# Fitting an antibody to a basic site on SpoVG

How do you grip a surface that bristles with long, flexible, positively charged side chains? Carboxylates can pair with lysine and arginine, but they are costly to strip of water, so a binder must also find nonpolar surfaces and exposed backbone. This is the problem posed by a site on the SpoVG family septation protein of Pygmaiobacter massiliensis. All structures and outcomes here are computed predictions, and none comes from an experiment.

Target: MNFKVLEFQRLNTKGTCKALATVQFEGCLLVEGIKLLKLPSGYRLSMPTRKAADCYHEIVKITAPEVSKSLRRTLIEEYEEKGEHHAARPI

Starting antibody Fv: VH: EVQLVQSGAEVKKPGESLKISCKASGYTFTDYYIGWVRQMPGKGLEWMGIIDPEDSNTRYSPSFQGQVTISADKSISTAYLQWSSLKASDTAMYYCARFDPKAIALDYWGQGTLVTVSS VL: DIQMTQSPSSLSASVGDRVTITCQASQDVYDFLNWYQQKPGKAPKLLIYDADDLQTGVPSRFSGSGSGTDFTLTISSLQPEDIATYYCQQTESDDNFTFGQGTKVEIK

Structure prediction before any mutation:
């Protein structure tokens, strides 16, 4: 499955959410609000959610692990490039 | 070259406290996490927990929550594992390892610290 | 907790043999699966991460495959220096990166 990152917004916060992305899949499906999280367990993706009753449900799910892995790596590379070098590192 | 050098072997009695160390070199310490892994004699590897040295954010395996303390001193690139009161069942080899948050893997390991607790 | 079960627990093979070790997760871990090698008396060493990506410096005779719950480590041509215990590890969970029980590989 082919995808292209159309928008990427670095959040530059101390929270776990480091970036938001809009991704186009197969040239025909646009998914907004994909999050790059930096957790104690490493970098993870979070798909867009909707609140239903007492919980949040992901309304988009990537079921092909290779696509999910590739997207995660792509967003990490974007984040690391835009946050280049010393920007967020204290002395 | 990335190196993790652990403190030397320890022989202790039940009820004693202990703090072992893991000194990192060859990379920017705060760019990676440090994980701790236990290996009991003749047994497999057990995940203990992880720390981000930049802000000391720490996460423990449920089996080790409340049993050990993981900490780090980023000014000297050193991570620590400590017990307030050792048990004989704590006898094991303890490894620190560098965790790459991008690869989500333990890519470089210390040599291990053997802890022996006997009465 | 996600349980990781390796098969076999031990094996003996000849130099040059193709060796296959399997790892089964109790629930979907996607591609969050690592393989480690531990030679006798030594610290573990990362071989494979993200199920099938070879760590730098690891010989190309090692490969990983699988996704979801079923994973395989393959040594295409066993060498004498490959005597070790091999561990899989899942890193899908937030707080418990469980290892398999290990597979001991010996030379006949």
């Amino acid at each position: 499955m082919n995808f292209k990152v159309l928008e990427f917004q670095r959040l530059n916060t101390k929270g776990t959410c480091k970036a938001l992305a809009t991704v186009q899949f197969e040239g025909c499906l646009l998914v907004e609000g994909i999050k790059l999280l930096k957790l104690p367990s490493g970098y993870r993706l979070s798909m867009p959610t909707r609140k239903a009753a007492d919980c949040y449900h992901e309304i988009v799910k990537i079921t092909a692990p290779e696509v999910s892995k590739s997207l995660r790596r792509t967003l990490i590379e974007e984040y690391e490039e835009k946050g280049e070098h010393h920007a967020a590192r204290p002395i | 070259e990335v190196q993790l050098v652990q403190s030397g072997a320890e022989v202790k009695k039940p009820g004693e406290s202990l703090k072992i160390s893991c000194k990192a070199s060859g990379y920017t310490f705060t760019d990676y996490y440090i994980g701790w892994v236990r290996q009991m004699p003749g047994k497999g590897l057990e995940w203990m927990g992880i720390i981000d040295p930049e802000d000391s954010n720490t996460r423990y395996s449920p089996s080790f929550q409340g049993q050990v303390t993981i900490s780090a001193d980023k000014s000297i690139s050193t991570a620590y594992l400590q017990w307030s009161s050792l048990k004989a069942s704590d006898t094991a080899m303890y490894y620190c390892a560098r965790f790459d948050p991008k690869a989500i893997a333990l890519d470089y390991w210390g040599q291990g610290t053997l802890v022996t607790v006997s009465s | 907790d996600i349980q990781m079960t390796q098969s076999p627990s031990s094996l003996s093979a000849s130099v040059g043999d193709r060796v296959t070790i399997t790892c089964q997760a109790s629930q979907d871990v996607y591609d969050f699966l690592n393989w480690y090698q531990q030679k006798p008396g030594k610290a573990p060493k990362l071989l494979i991460y993200d199920a099938d990506d070879l760590q730098t410096g690891v010989p190309s005779r090692f490969s990983g495959s699988g996704s979801g719950t079923d994973f395989t480590l393959t040594i295409s041509s066993l060498q004498p220096e490959d005597i070790a215990t091999y561990y899989c590890q899942q890193t899908e969970s937030d707080d418990n990166f469980t290892f398999g029980q290990g597979t001991k590989v010996e030379i006949k």

Antibody residues are marked HC (heavy chain) or LC (light chain), and unmarked residues belong to the target. Numbering runs sequentially along each chain, not by an antibody scheme.

The site includes a loop, L39 to G42, flanked by strand residues K38, Y43 and R44. Beside it lies a helical face bearing K69, R72, R73, I76 and E80. Each variant is compared with the template, the best design so far.

## HC I104M + LC F97W

With HC I104M + LC F97W, the modelled interaction gets weaker. In the template, HC I104 in CDR-H3 rests against R44 and R72, while LC F97 in CDR-L3 meets S41. Methionine is more flexible and tryptophan bulkier, so either could disturb the fit, but the variant cannot be placed reliably enough to tell.

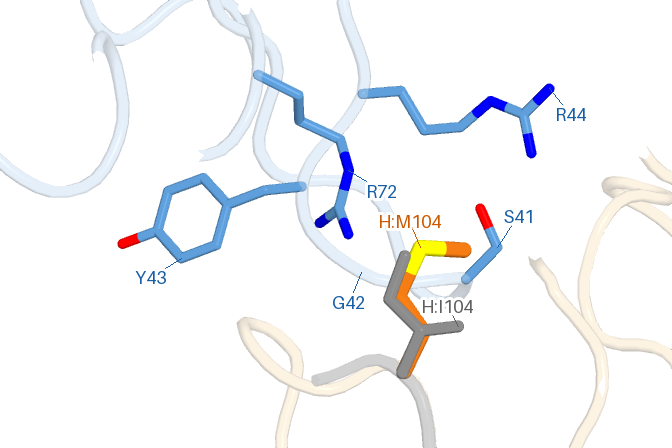
HC I104M beside target S41, G42, Y43, R44 and R72, with the old side chain gray, the new one orange and target residues blue. In every panel, a dashed line is a polar contact in that particular model; the discussion ignores those that don't recur across predictions.

## HC I104L + LC D94E

HC I104L + LC D94E strengthens the modelled interaction and becomes the template. HC L104 keeps the contacts with R44 and R72 and adds G42, while LC 94 in CDR-L3 only grazes S41 with either acid. Leucine's branching may suit this spot better, though the substitutions are not tested separately. The gain comes despite LC D50 losing its salt bridge to R72.

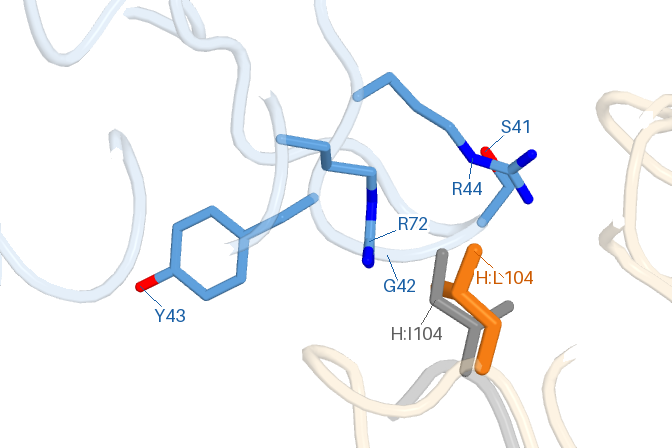
HC I104L with target S41 to R44 and R72.

## HC D52R + LC D53S

The modelled interaction is about as strong as before with HC D52R + LC D53S, so the template stays. In CDR-H2, HC D52 hardly reaches K38, whereas arginine hydrogen-bonds to its backbone and lies against P40. In CDR-L2, LC 53 trades salt bridges with K69 and R73 for a hydrogen bond to R73. Gain and loss may cancel.

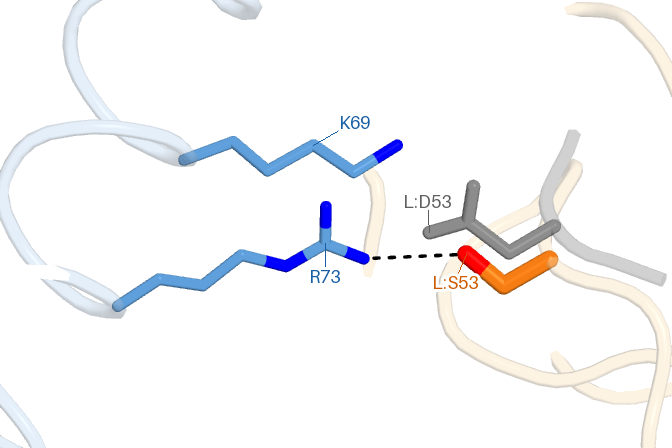
LC D53S with target K69 and R73.

## HC N57F + LC Y49Q

HC N57F + LC Y49Q makes the modelled interaction much weaker. HC N57 in CDR-H2 only brushes P40, as framework residue LC Y49 does R73. Such light contacts do not explain the loss, and no reliable binding geometry emerges. The tyrosine may support neighboring loops.

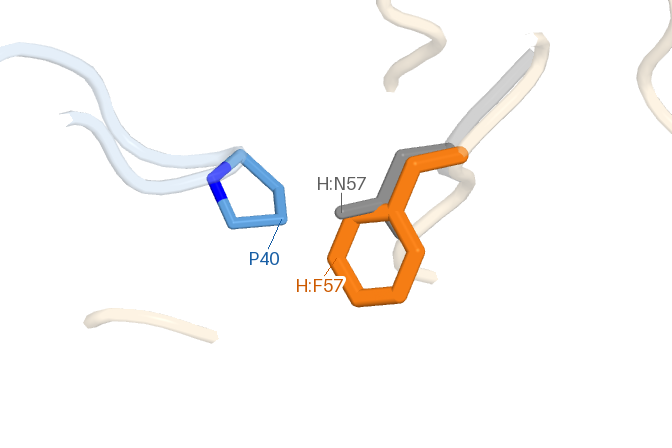
HC N57F with target P40.

## HC F99G + LC S93F

A much weaker modelled interaction follows HC F99G + LC S93F. HC F99 in CDR-H3 sits against S41, and glycine removes that ring and may loosen the loop. LC 93 in CDR-L3 gains bulk where serine just skims S41 and R44. The variant has no dependable pose to distinguish these effects.

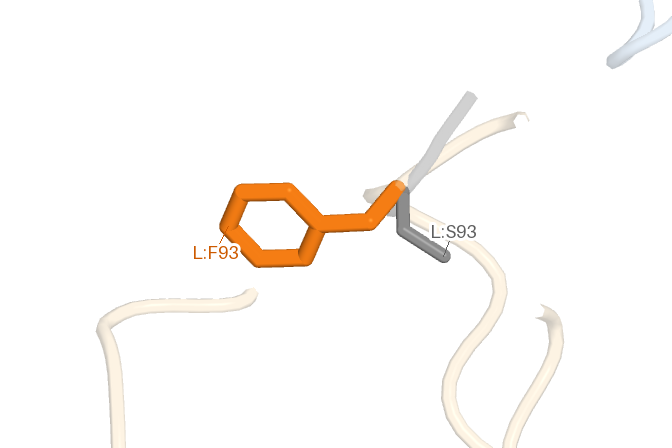
LC S93F laid onto the template's pose, with no target residue close enough to draw.

## HC L104Q

On its own, HC L104Q sharply weakens the modelled interaction. Leucine nestles against G42, R44 and R72, while the glutamine variant finds no convincing placement. Arginine has a hydrocarbon stem beneath its charged tip, so this spot probably favors a nonpolar partner over an amide that must give up water.

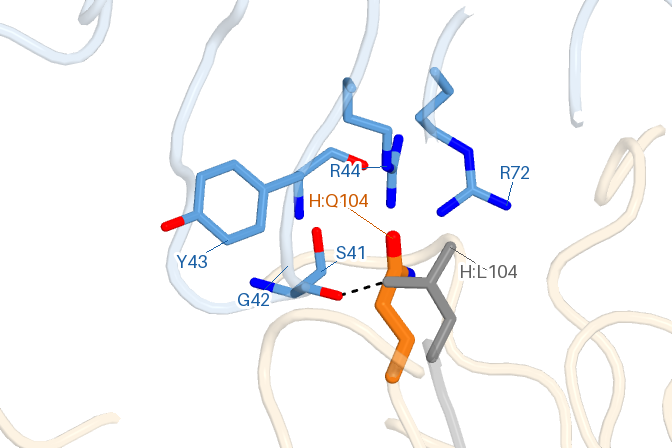
HC L104Q with target S41 to R44 and R72.

## HC D52F + LC D31R

Under HC D52F + LC D31R, the modelled interaction becomes far weaker and the binding geometry uncertain. HC D52 lies at the edge of K38, and LC D31 in CDR-L1 lightly touches P65, E66 and K69. Arginine could be repelled by K69, or phenylalanine could crowd CDR-H2.

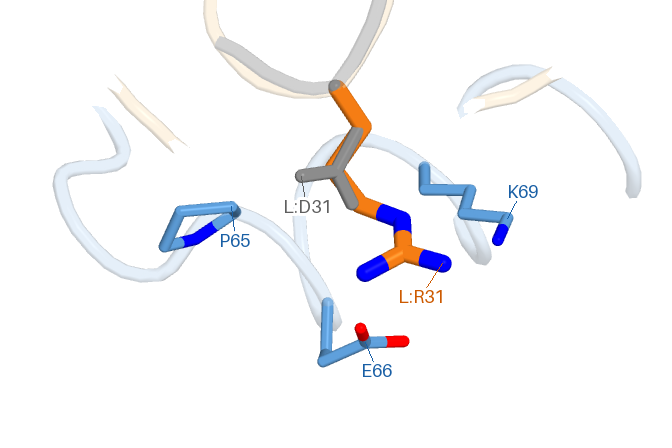
LC D31R laid onto the template's pose, with target P65, E66 and K69.

## LC F32W + LC D50A

LC F32W + LC D50A gives a weaker modelled interaction. Either ring at LC 32 in CDR-L1 now leans on R72. In CDR-L2, LC A50 retains the backbone hydrogen bond to K69 but loses the aspartate's packing against K69 and its salt bridge with R73. Those losses are the likelier cause, although tryptophan may contribute.

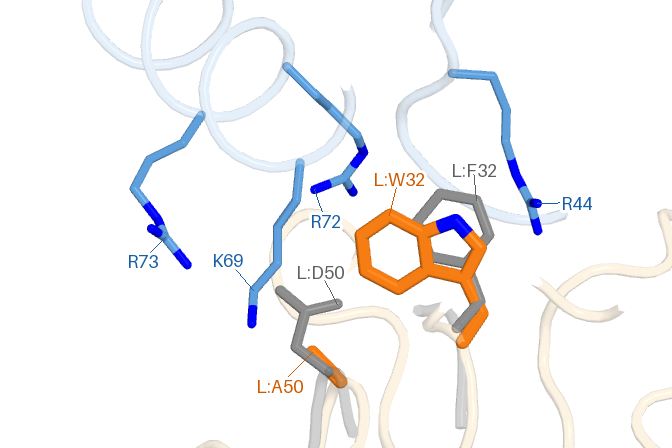
LC D50A and LC F32W with target R44, K69, R72 and R73.

## HC Y33R + LC E92D

The modelled interaction weakens greatly with HC Y33R + LC E92D, and no trustworthy pose remains. HC Y33 in CDR-H1 lies against K38 and P40 and hydrogen-bonds to the L39 backbone. Arginine gives up that ring and brings positive charge near K38. LC E92 in CDR-L3 makes a backbone hydrogen bond to R44, which aspartate could in principle keep, so suspicion leans toward the lost tyrosine.

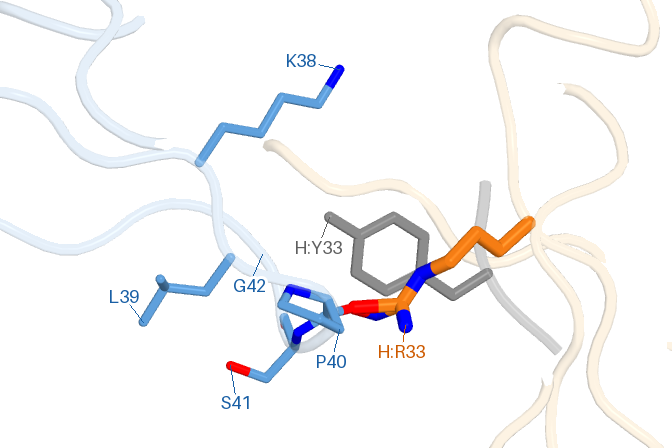
HC Y33R with target K38 to G42.

## HC K102R

HC K102R yields a stronger modelled interaction and is carried forward. Both side chains at this CDR-H3 position lie along Y43, I76 and E80 and form a salt bridge with E80, and a backbone hydrogen bond to R72 persists. Since the partners are unchanged, arginine's broad, flat guanidinium group may simply engage them better.

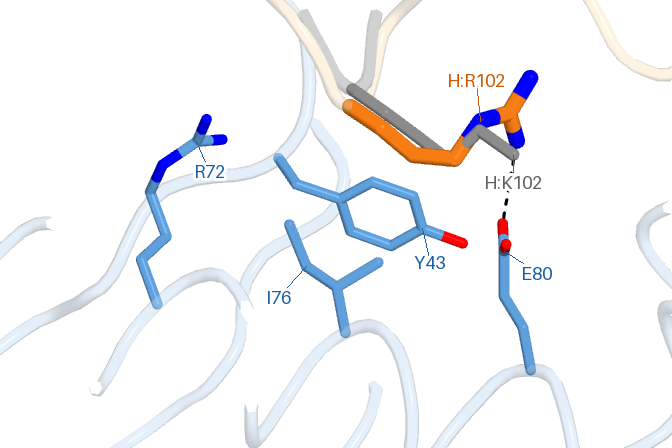
HC K102R with target Y43, R72, I76 and E80.

## LC T91W + LC E94Q

Combining LC T91W + LC E94Q in CDR-L3 leaves the modelled interaction far weaker. LC T91 makes a backbone hydrogen bond to R44, while LC E94 only skirts L39 and S41. A large indole might push the loop away from R44, and glutamine removes a negative charge. Without a credible pose, both explanations remain open.

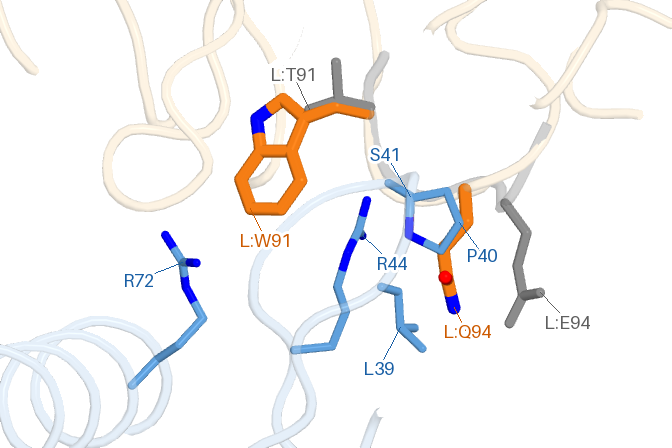
LC E94Q and LC T91W laid onto the template's pose, with target L39, P40, S41, R44 and R72.

## HC L104Y + LC D31W

HC L104Y + LC D31W produces a much weaker modelled interaction. In this template HC L104 fits against G42 and R72, and LC D31 is in marginal contact with P65 and K69. Both replacements are large aromatics that may lack room, but the variant's placement is too uncertain to locate a clash.

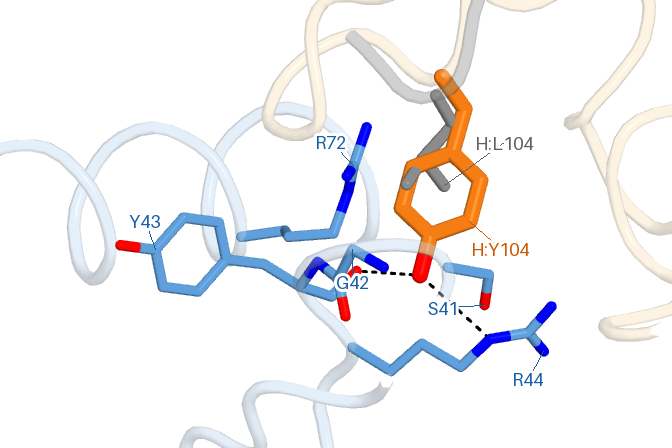
HC L104Y with target S41 to R44 and R72.

## HC R59K + HC R102Y

With HC R59K + HC R102Y, the modelled interaction is again much weaker, and the pose is unresolved. HC R59 in CDR-H2 touches P40, and lysine preserves its charge. Tyrosine at HC 102 is the more drastic change, since it cannot form the salt bridge with E80. That plausibly drives the loss.

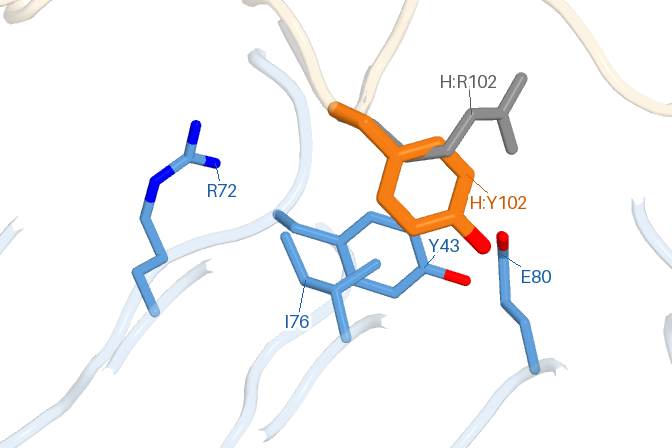
HC R102Y laid onto the template's pose, with target Y43, R72, I76 and E80.

## LC Y30M + LC E92Y

The modelled interaction gets stronger with LC Y30M + LC E92Y, and both enter the template. In CDR-L1, LC Y30 has no steady partner, while methionine just reaches S68. LC Y92 keeps the backbone hydrogen bond to R44 but gives up the salt bridge that glutamate has with it. These contacts do not explain the gain, though they suggest that this charge pair is dispensable.

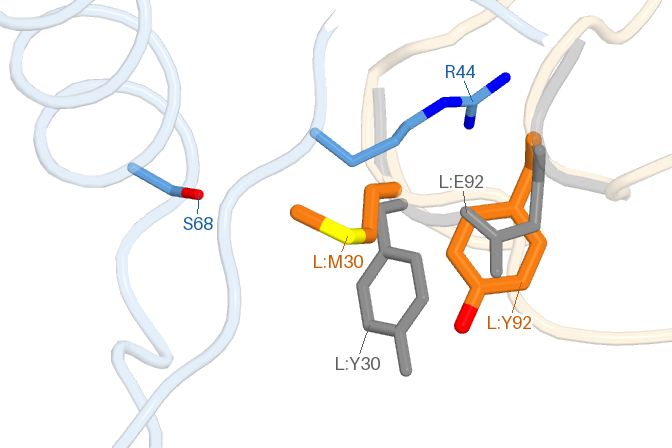
LC E92Y and LC Y30M with target R44 and S68.

## LC D53E

LC D53E leaves the strength of the modelled interaction essentially unchanged and is not kept. Aspartate bridges K69 and R73, whereas the longer glutamate lies along R73 and pairs only with it. Added packing may offset the lost salt bridge.

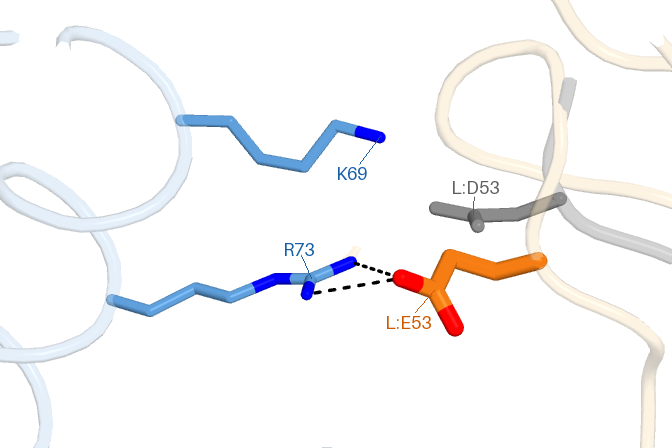
LC D53E with target K69 and R73.

## HC D55N + LC D31N

HC D55N + LC D31N brings a stronger modelled interaction and forms the new template. HC 55 in CDR-H2 has no stable target contact in either form, and LC 31 rests against K69 in both. Elsewhere, HC R59 leaves P40 and LC D52 comes near the like-charged E66, so the contacts offer no clear reason for the gain. Neutral amides may cost less to desolvate than acids without a salt bridge.

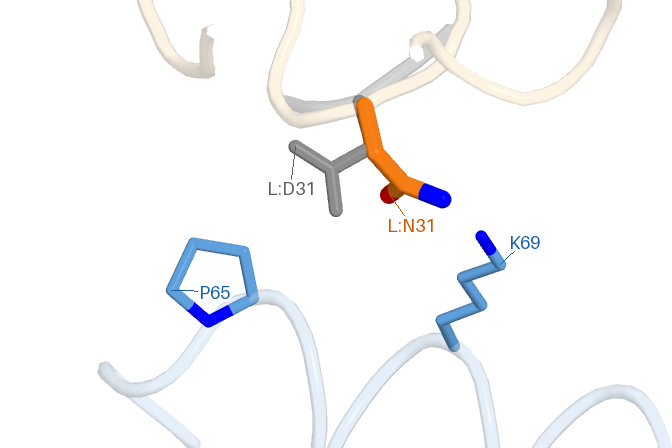
LC D31N with target P65 and K69.

## LC D53E + LC S93D

Pairing LC D53E + LC S93D weakens the modelled interaction, so the template stands. LC E53 keeps the salt bridges with K69 and R73 and also lies against them. LC D93 loses serine's faint contact with S41 and R44, while HC P101 gains contact with G42 and LC E94 with S41. Because LC D53E alone was neutral in the preceding template, the unpartnered aspartate is the likelier culprit.

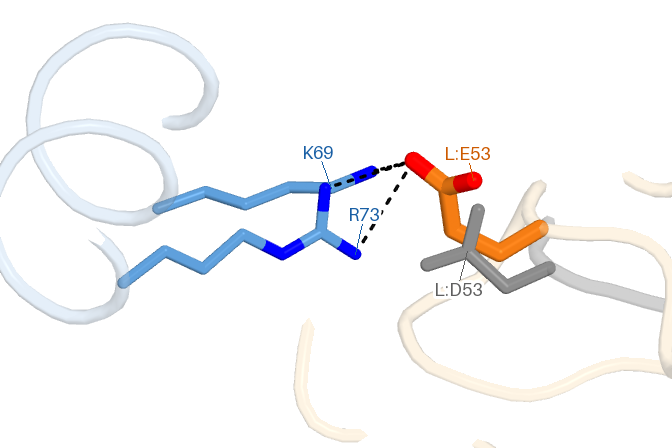
LC D53E with target K69 and R73.

## The resulting antibody

The best design carries HC D55N + HC K102R + HC I104L and LC Y30M + LC D31N + LC E92Y + LC D94E. Its modelled interaction is much stronger than the starting antibody's, and its interface is predicted with confidence.

Final sequence: VH: EVQLVQSGAEVKKPGESLKISCKASGYTFTDYYIGWVRQMPGKGLEWMGIIDPENSNTRYSPSFQGQVTISADKSISTAYLQWSSLKASDTAMYYCARFDPRALALDYWGQGTLVTVSS VL: DIQMTQSPSSLSASVGDRVTITCQASQDVMNFLNWYQQKPGKAPKLLIYDADDLQTGVPSRFSGSGSGTDFTLTISSLQPEDIATYYCQQTYSEDNFTFGQGTKVEIK

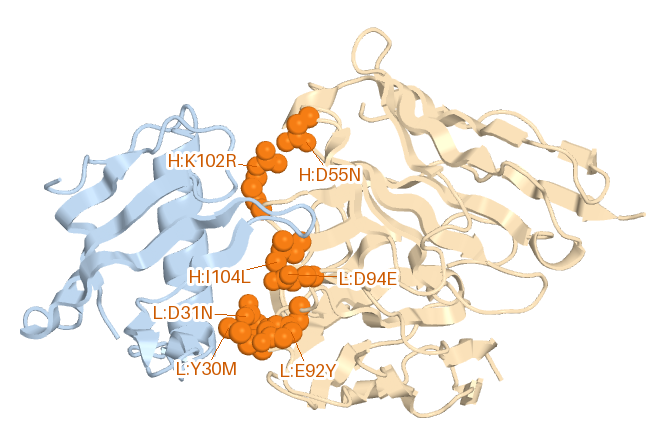
The final complex, with the target pale blue, the antibody pale orange and side chains that differ from the start as orange spheres.

## What this target wants

The predictions favor a CDR-H3 with arginine at HC 102, reaching across Y43 and I76 to E80, and a branched nonpolar residue at HC 104 against G42 and R72. Leucine serves there, while glutamine is strongly disfavored.

Aromatic rings at HC Y33, HC F99 and LC F97 hold the K38 to S41 stretch, and LC F32 meets R72. Backbone hydrogen bonds link HC P101 to Y43, and LC T91 and LC Y92 to R44. The acids LC D50, LC D52 and LC D53 face K69 and R73, with LC 53 tolerating some variation.

The predictions do not favor negative charge everywhere: the best design has neutral residues in place of acids at HC 55, LC 31 and LC 92. They also discourage removing the contacting rings, losing the charge at HC 102 or LC 50, and adding bulky aromatics at HC 104, LC 91 or LC 93. These warnings rest on paired substitutions, so they apply less certainly to any single position.